Side-chain requirements of a minibinder for a DUF309 protein

The target was a DUF309 domain-containing protein from Chloroflexota, and the sequence used may represent just one domain of it.

Target sequence: MDHYLEGIRLFNAGEYWHAHEEWEWCWRRSSEPEATFYKGIIQAAAALEKWKRGQPRGMRLNYAKSRPKLVAVSPSMRGLDVADLIAAMDRFVAMGGPPAPTPRIVLDPPTAAALEAHIQTLQADPHHG

The starting design was a helical minibinder of 65 residues: MSLVEQVALAIRSPTMESLMSAVQELGRHSAGKRARTKRELMRRFRNDNSARGLVEVIAKYAAMR

Structure prediction before any mutation:
Amino acid sequence: MDHYLEGIRLFNAGEYWHAHEEWEWCWRRSSEPEATFYKGIIQAAAALEKWKRGQPRGMRLNYAKSRPKLVAVSPSMRGLDVADLIAAMDRFVAMGGPPAPTPRIVLDPPTAAALEAHIQTLQADPHHG
Amino acid sequence: MSLVEQVALAIRSPTMESLMSAVQELGRHSAGKRARTKRELMRRFRNDNSARGLVEVIAKYAAMR
């Protein structure tokens, strides 16, 4: 199980709590600068989970913690377009949700290939852990 | 090691890093070379649907670079 890619799959599927859990696995095993990166996306997922639960203050508070960490690792890390994530989150949080589009993680082509390959292995074995 | 063998190795032991490396390496080559490499990989993995799925993914994203 690639916990980083699984977190991305879950995040883009709107499963923010579970994405948060997968990336905490990554964070516990990381060193800087990756640790800051993981905490940044963990807190972005936490923000969106708060929004999904109807808690807009929690969304703002979590993204306020996330944003400086994401800025510190901008414009990209581990094939993730961090600058794009910041822009998407800024719009979403400023508008308090829709009609701003729900943020999605954008990946460079090699990392996107790895994500698609990861998804394909899950579809071939629906009993994934 | 040949391009075909490099990509085949990534498919047989897939990790995020090996698949990313395969996409990058295949992407350095012309569309004709990529197409020939894809065809040979499909032939080698003809009895392995999962591996052919990875060939498709690698070829798709190699063309985007």
């Amino acid at each position: 199980m690639d916990h980083y890619l699984e977190g991305i799959r879950l995040f883009n599927a709107g499963e923010y709590w579970h994405a948060h859990e997968e990336w905490e696995w990554c964070w516990r095993r990381s060193s800087e600068p990756e640790a800051t990166f993981y905490k940044g996306i963990i807190q972005a997922a936490a923000a969106l989970e708060k929004w999904k639960r109807g808690q807009p203050r929690g969304m703002r508070l979590n993204y306020a913690k996330s944003r400086p960490k994401l800025v510190a690792v901008s414009p990209s890390m581990r094939g993730l377009d961090v600058a794009d994530l910041i822009a998407a989150m800024d719009r979403f949080v400023a508008m308090g949700g829709p009609p701003a589009p729900t943020p999605r993680i954008v990946l460079d082509p090699p990392t996107a290939a790895a994500l698609e390959a990861h998804i394909q292995t899950l579809q071939a074995d629906p009993h994934h852990g | 090691m040949s391009l075909v063998e490099q990509v085949a190795l990534a498919i047989r032991s897939p990790t995020m890093e090996s698949l990313m490396s395969a996409v990058q390496e295949l992407g350095r080559h012309s569309a004709g070379k990529r197409a020939r490499t894809k065809r040979e990989l499909m032939r080698r993995f003809r009895n392995d649907n999962s591996a052919r799925g990875l060939v498709e993914v690698i070829a798709k994203y190699a063309a985007m670079r």

The site on the target centred on a helical stretch containing P109, P110, A112, A113, A114, E116 and A117, together with Y4 and L5 near the N-terminus and the loop residue R78. Prolines and alanines made much of this surface nonpolar, while E116 and R78 supplied charges.

In the starting design, binder helix 2 set M20, V23 and Q24 against target P110. Its M16 touched target Y4, L5, R78 and A114, and its E17 formed a salt bridge with target R78. From binder helix 4, L54, V57, K60, Y61 and M64 lined the target between P109 and A117.

None of these binders was made or assayed, so all structures and outcomes were computed rather than measured. Each variant carried mutations in the binder and was compared with the working design, the best sequence up to that point.

1. Variant A10->R behaved as an improved binder in the prediction. Position 10 lay in binder helix 1, and neither alanine nor arginine made a lasting contact with the target, so the contacts did not explain the gain. Arginine may have acted through the binder's fold or overall charge. The mutation entered the working design.

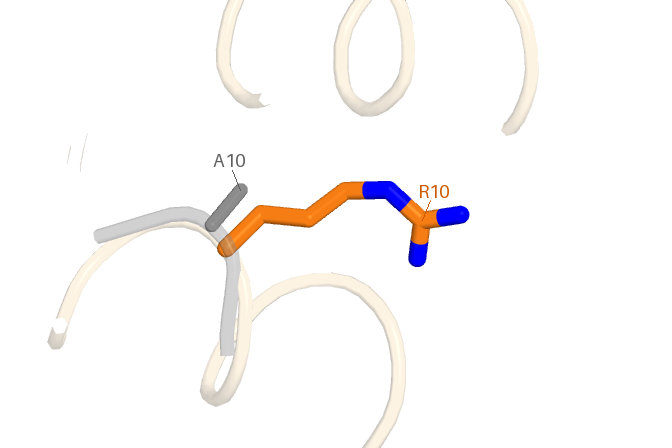
A10->R is shown with the old side chain in gray and the new one in orange, with no target residue (blue in the close-ups) near enough to be drawn. Throughout, dashed lines are the polar contacts of just the one model drawn; the text follows the consensus of the predictions, so the two can differ.

2. The modelled interaction made by the Q24->Y + Y61->L variant lost much strength against the working design. Binder Q24 had rested on target P110, while binder Y61 had covered target P109, A112, A113 and E116 and hydrogen-bonded to E116. The variant could not be placed reliably on the target. Leucine's lack of a ring and a hydroxyl offered a likely cause, but the two mutations were not separated, and neither was kept.

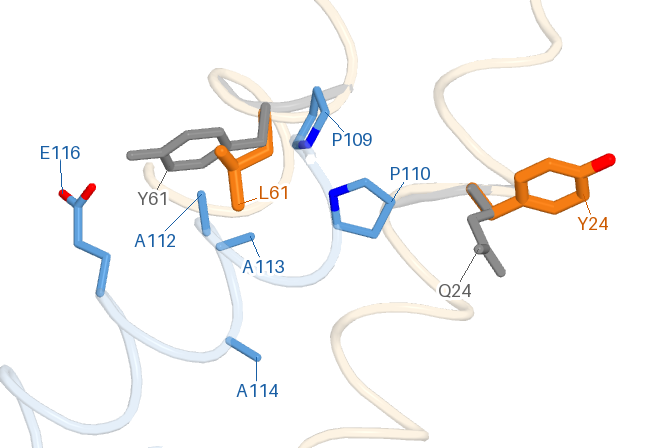
Q24->Y + Y61->L is overlaid on the earlier pose, with target P109, P110, A112, A113, A114 and E116.

3. The computed verdict on M16->R was greatly reduced binding. In the working design, this helix 2 methionine lay among target D2, Y4, L5, R78 and A114, whereas arginine gave no dependable binding geometry. A positive charge probably suited neither the nonpolar neighbours nor target R78. Methionine was retained.

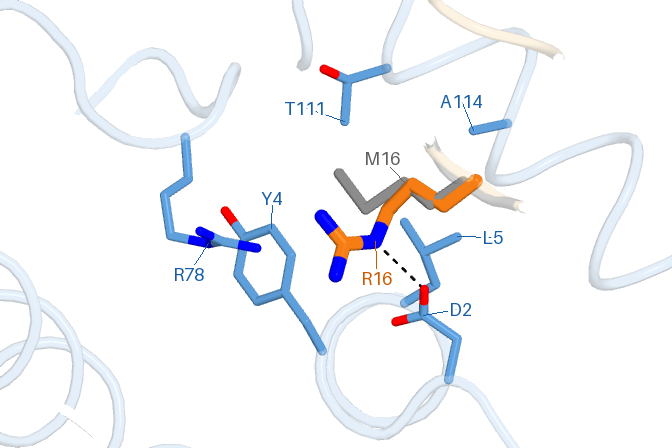
M16->R is shown with target D2, Y4, L5, R78, T111 and A114.

4. Variant V23->E was predicted to be a severely compromised binder. Valine in helix 2 had pressed against the ring of target P110, and with glutamate the position of the binder became uncertain. A carboxylate is costly to remove from water, and a proline ring presumably offered nothing in return. The mutation was discarded.

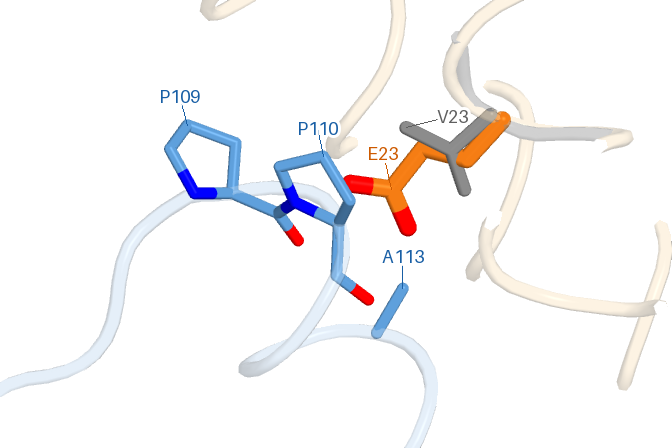
V23->E is overlaid on the earlier pose beside target P109, P110 and A113.

5. The interaction made by the M16->H variant was computed to be far weaker than that of the working design. Methionine's contacts around target Y4 and L5 gave way to a poorly defined complex. Histidine, being more rigid and polar, was probably less able to mould itself to those side chains. Methionine again stayed.

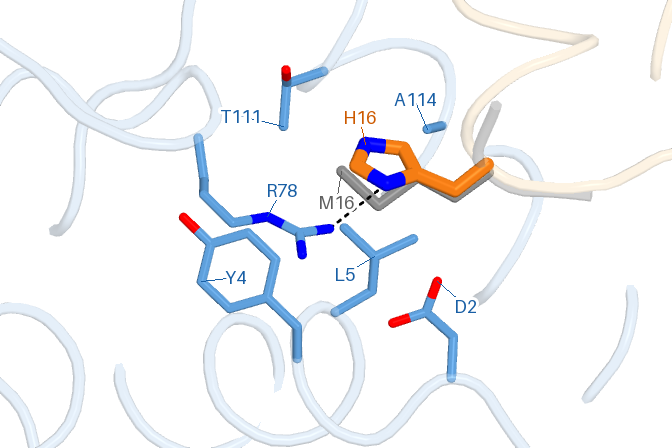
M16->H is shown with target D2, Y4, L5, R78, T111 and A114.

6. The predicted verdict on Q24->R was improved binding. Arginine at this helix 2 position lay against target P110, as glutamine had. Elsewhere, binder E17 regained its salt bridge with target R78, which had been present at the start but was missing from the working design. The longer side chain may have covered the proline better or subtly shifted the helix. R24 joined R10 in the working design.

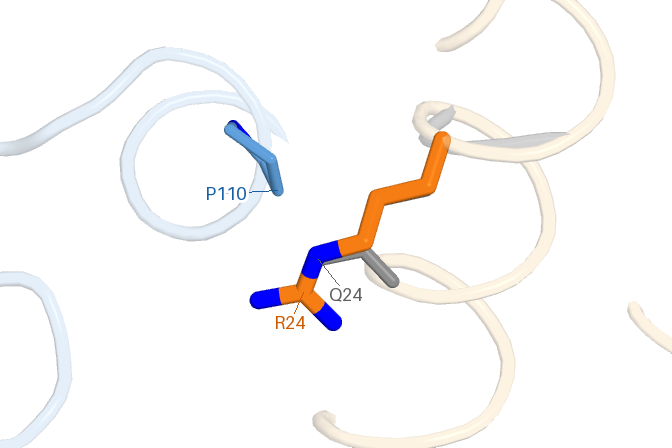
Q24->R is shown beside target P110.

7. Variant R10->A behaved as a compromised binder in the model. This reversal in helix 1 involved no persistent target contact before or after. It agreed with the first variant in favoring arginine, apparently for an indirect reason, and R10 was kept.

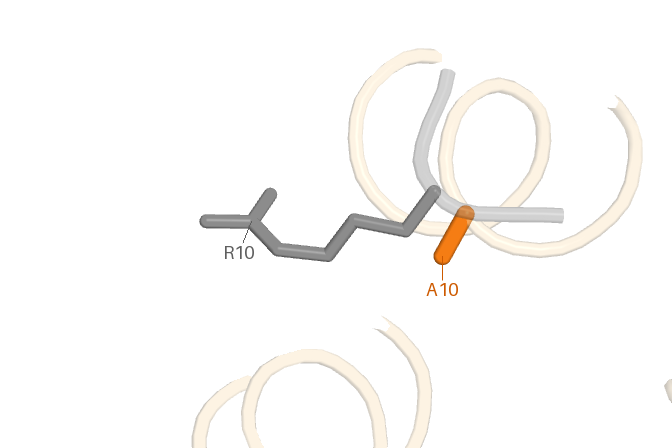
R10->A is shown with no target residue near enough to be drawn.

8. The predicted interaction made by the V23->S variant lost a great deal of strength. Valine's contact with target P110 had no trustworthy counterpart in the new model. Serine is small and uncharged, so the result suggested that the loss of nonpolar surface at this position was harmful even without an added charge. Valine remained.

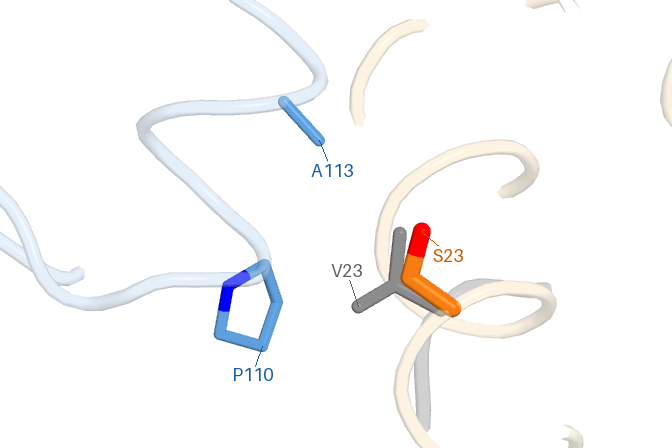
V23->S is overlaid on the earlier pose beside target P110 and A113.

9. The modelled verdict on V23->F was sharply reduced binding. Phenylalanine preserved the nonpolar character of the residue facing target P110, yet no clear binding arrangement emerged. The ring was probably too large for the space that valine had filled, implying that size mattered as well as polarity. The working design was unchanged.

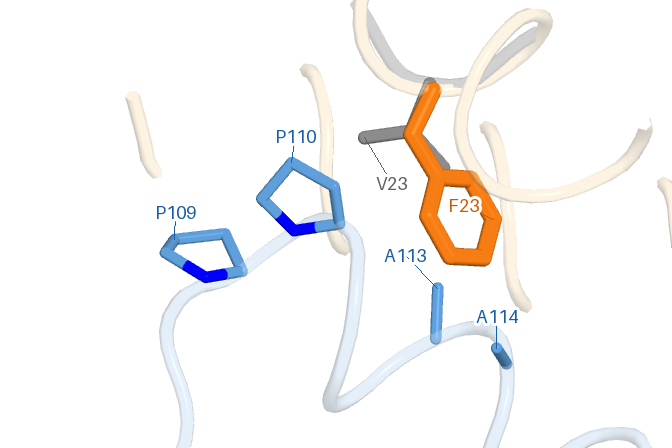
V23->F is overlaid on the earlier pose beside target P109, P110, A113 and A114.

10. Variant Y61->A was computed to be a much poorer binder. Tyrosine in helix 4 had spanned target P109, A112, A113 and E116, and the alanine variant found no well-defined position. A methyl group could hardly replace either that broad contact or the hydrogen bond to E116, which likely accounted for the loss. Tyrosine was retained.

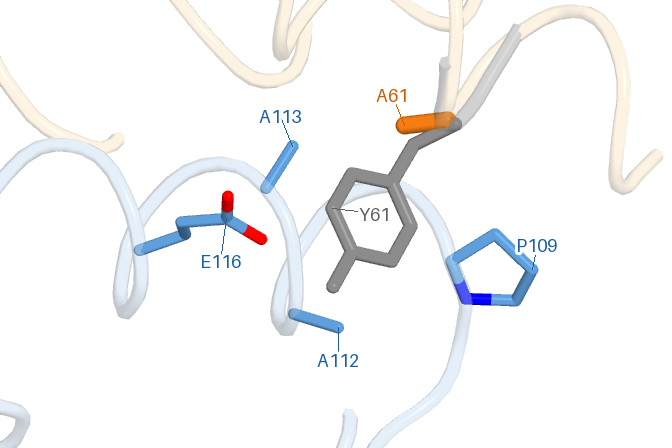
Y61->A is overlaid on the earlier pose with target P109, A112, A113 and E116.

11. The interaction made by the M20->R + Y61->R variant fell far below the working design in predicted strength. Binder M20 in helix 2 had touched target P110, and binder Y61 had covered the adjoining patch from target P109 to E116. With two arginines the complex was uncertain. Added charge plausibly clashed with this largely nonpolar surface, although each mutation's share was unknown. Both were dropped.

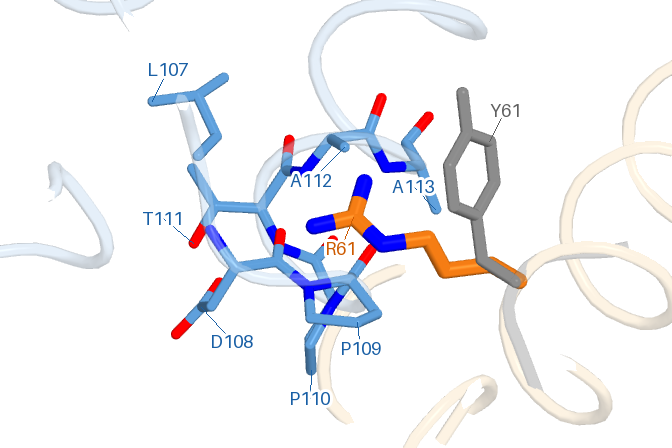
Y61->R is overlaid on the earlier pose with target residues L107 through A113.

12. The computed verdict on V23->Y + V57->R was greatly reduced binding. Binder V23 had met target P110, and binder V57 in helix 4 had met target A113 and E116. No reliable contacts could be assigned to their larger replacements. Crowding at position 23 would fit the phenylalanine result, so the pair said little about position 57 alone. Both valines stayed.

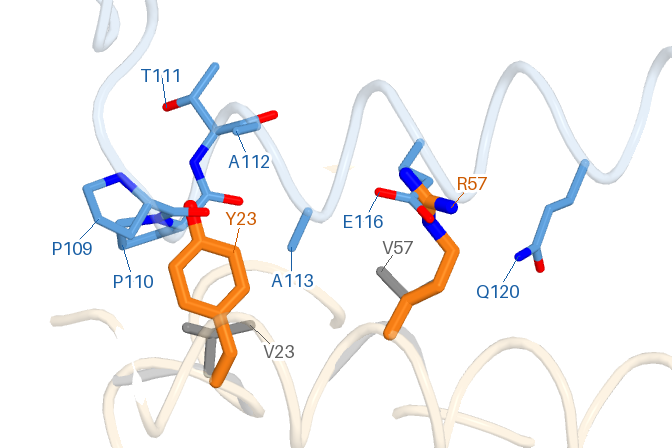
V23->Y + V57->R is overlaid on the earlier pose with target residues including P110, A113, E116 and Q120.

13. Variant Y61->S behaved as a severely compromised binder in the prediction. Tyrosine's packing and hydrogen bond were replaced by no credible arrangement. Serine kept a hydroxyl, but probably held it too close to the backbone to reach target E116, and it had no ring to cover target P109, A112 and A113. It was not carried forward.

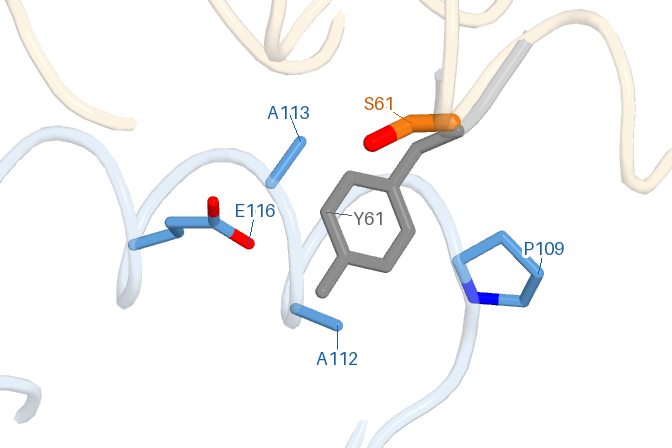
Y61->S is overlaid on the earlier pose with target P109, A112, A113 and E116.

14. The modelled interaction made by the S50->D + R65->Q variant gained strength over the working design. Position 50 in helix 4 had no lasting target contact with either side chain. At the binder's C-terminus, glutamine settled against target P109 and P110, where arginine had made no stable contact. Meanwhile, target R78 lost both its contact with binder M16 and its salt bridge with binder E17. The new proline contacts may have helped, or aspartate may have stabilized the start of its helix, but neither mutation was examined alone. Both entered the working design.

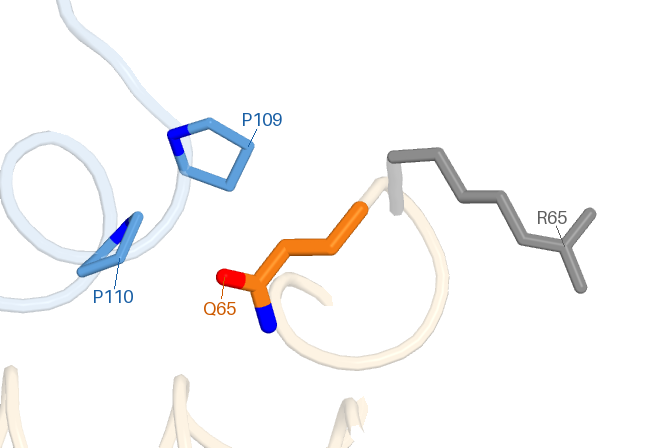
R65->Q is shown beside target P109 and P110.

15. The predicted verdict on M16->L was much weaker binding. Methionine now lay against target Y4 and L5, whereas leucine touched target L5 and A114 and no longer engaged Y4. Since leucine is also nonpolar, the result suggested that the reach and flexibility of the unbranched methionine mattered. M16 was kept.

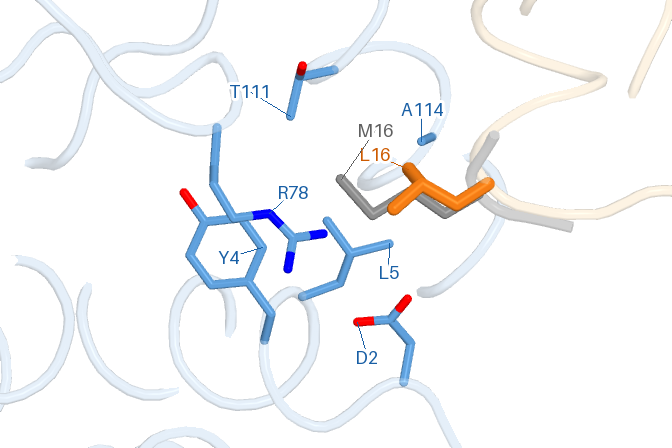
M16->L is shown with target D2, Y4, L5, R78, T111 and A114.

16. Variant Y61->H behaved as a far poorer binder in the model. Histidine still touched target P109, A112 and A113 and still hydrogen-bonded to target E116, but it no longer packed against that glutamate. The hydrogen bond was apparently insufficient without the larger ring, although so modest a change in contacts only partly explained so large a loss. Tyrosine remained.

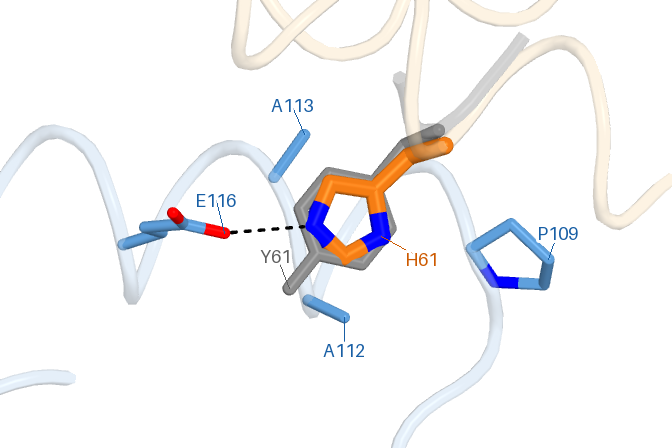
Y61->H is shown with target P109, A112, A113 and E116.

17. The interaction made by the M16->E + Q65->W variant lost much of its computed strength. Binder M16 had contacted target Y4 and L5, and binder Q65 had contacted target P109 and P110, but the variant could not be positioned with confidence. Glutamate was a plausible cause, given the other replacements of M16, while the effect of tryptophan remained unresolved. Neither was adopted.

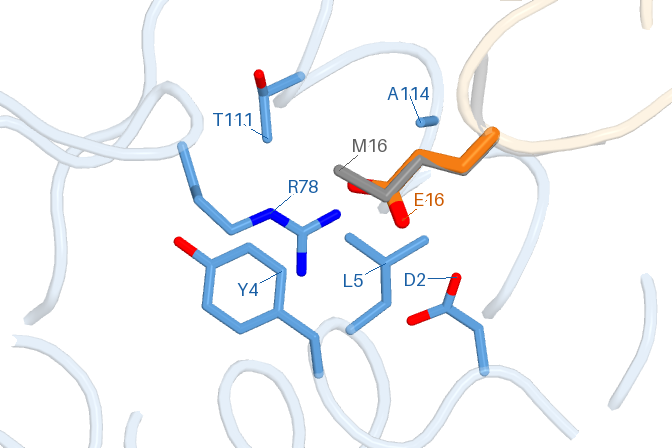
M16->E is overlaid on the earlier pose with target D2, Y4, L5, R78, T111 and A114.

18. The modelled verdict on E17->Q + K60->R was greatly reduced binding. Binder E17 in helix 2 had only grazed target R78, while binder K60 in helix 4 had formed a salt bridge with target E116. Although both mutations were conservative, the complex became ill-defined. Arginine could in principle have kept the salt bridge, so the contacts gave no clear explanation. The pair was discarded.

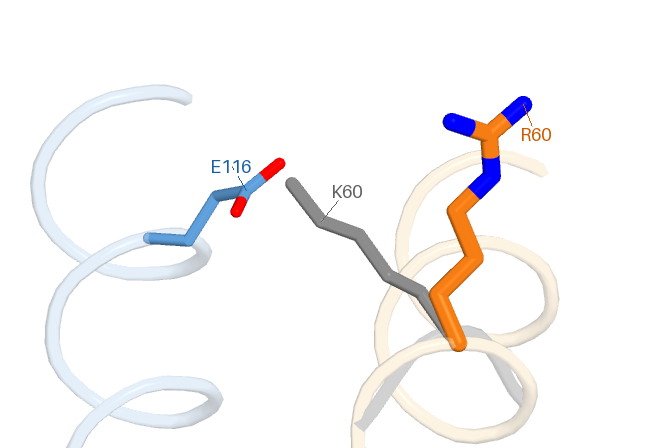
K60->R is overlaid on the earlier pose beside target E116.

19. Variant R24->H + Q65->F was predicted to be a severely compromised binder. Binder R24 had rested on target P110, and binder Q65 on target P109 and P110, whereas the variant had no convincing placement. Rigid rings may have fitted around the prolines less readily than flexible chains, though either mutation could have been responsible. Neither was kept.

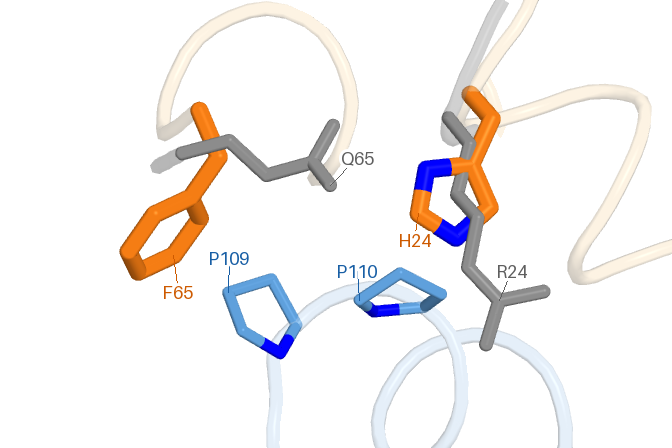
R24->H + Q65->F is shown beside target P109 and P110.

The best design overall was variant 14, which carried A10->R + Q24->R + S50->D + R65->Q relative to the start. It was predicted to bind far better than the starting design, and its interface was modelled with confidence.

Final sequence: MSLVEQVALRIRSPTMESLMSAVRELGRHSAGKRARTKRELMRRFRNDNDARGLVEVIAKYAAMQ

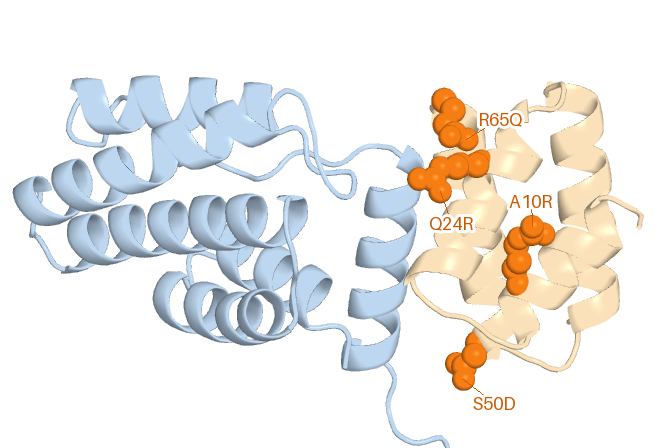
The whole final complex is shown with the target in pale blue, the binder in pale orange and the side chains that differ from the start as orange spheres.

Taken together, the predictions favored a binder that fitted closely over the target's proline- and alanine-rich helix while reaching target Y4 and L5. The clearest preferences were at three binder positions: flexible, nonpolar methionine at 16 against target Y4 and L5, compact valine at 23 against target P110, and tyrosine at 61 to cover target P109, A112 and A113 while packing on and hydrogen-bonding to E116. Binder M20, L54, V57 and M64 added nonpolar contacts, and K60 paired with target E116, although none was varied alone.

Around this core, the predictions favored binder arginines at 24 and 10, the latter without direct contact, and D50 together with Q65. A salt bridge to target R78 appeared dispensable. They disfavored charged or polar replacements at 16 and 23, even leucine at 16, aromatic bulk at 23, and smaller side chains at 61. Rings at both 24 and 65 were also disfavored, as was E17->Q + K60->R, though only as pairs.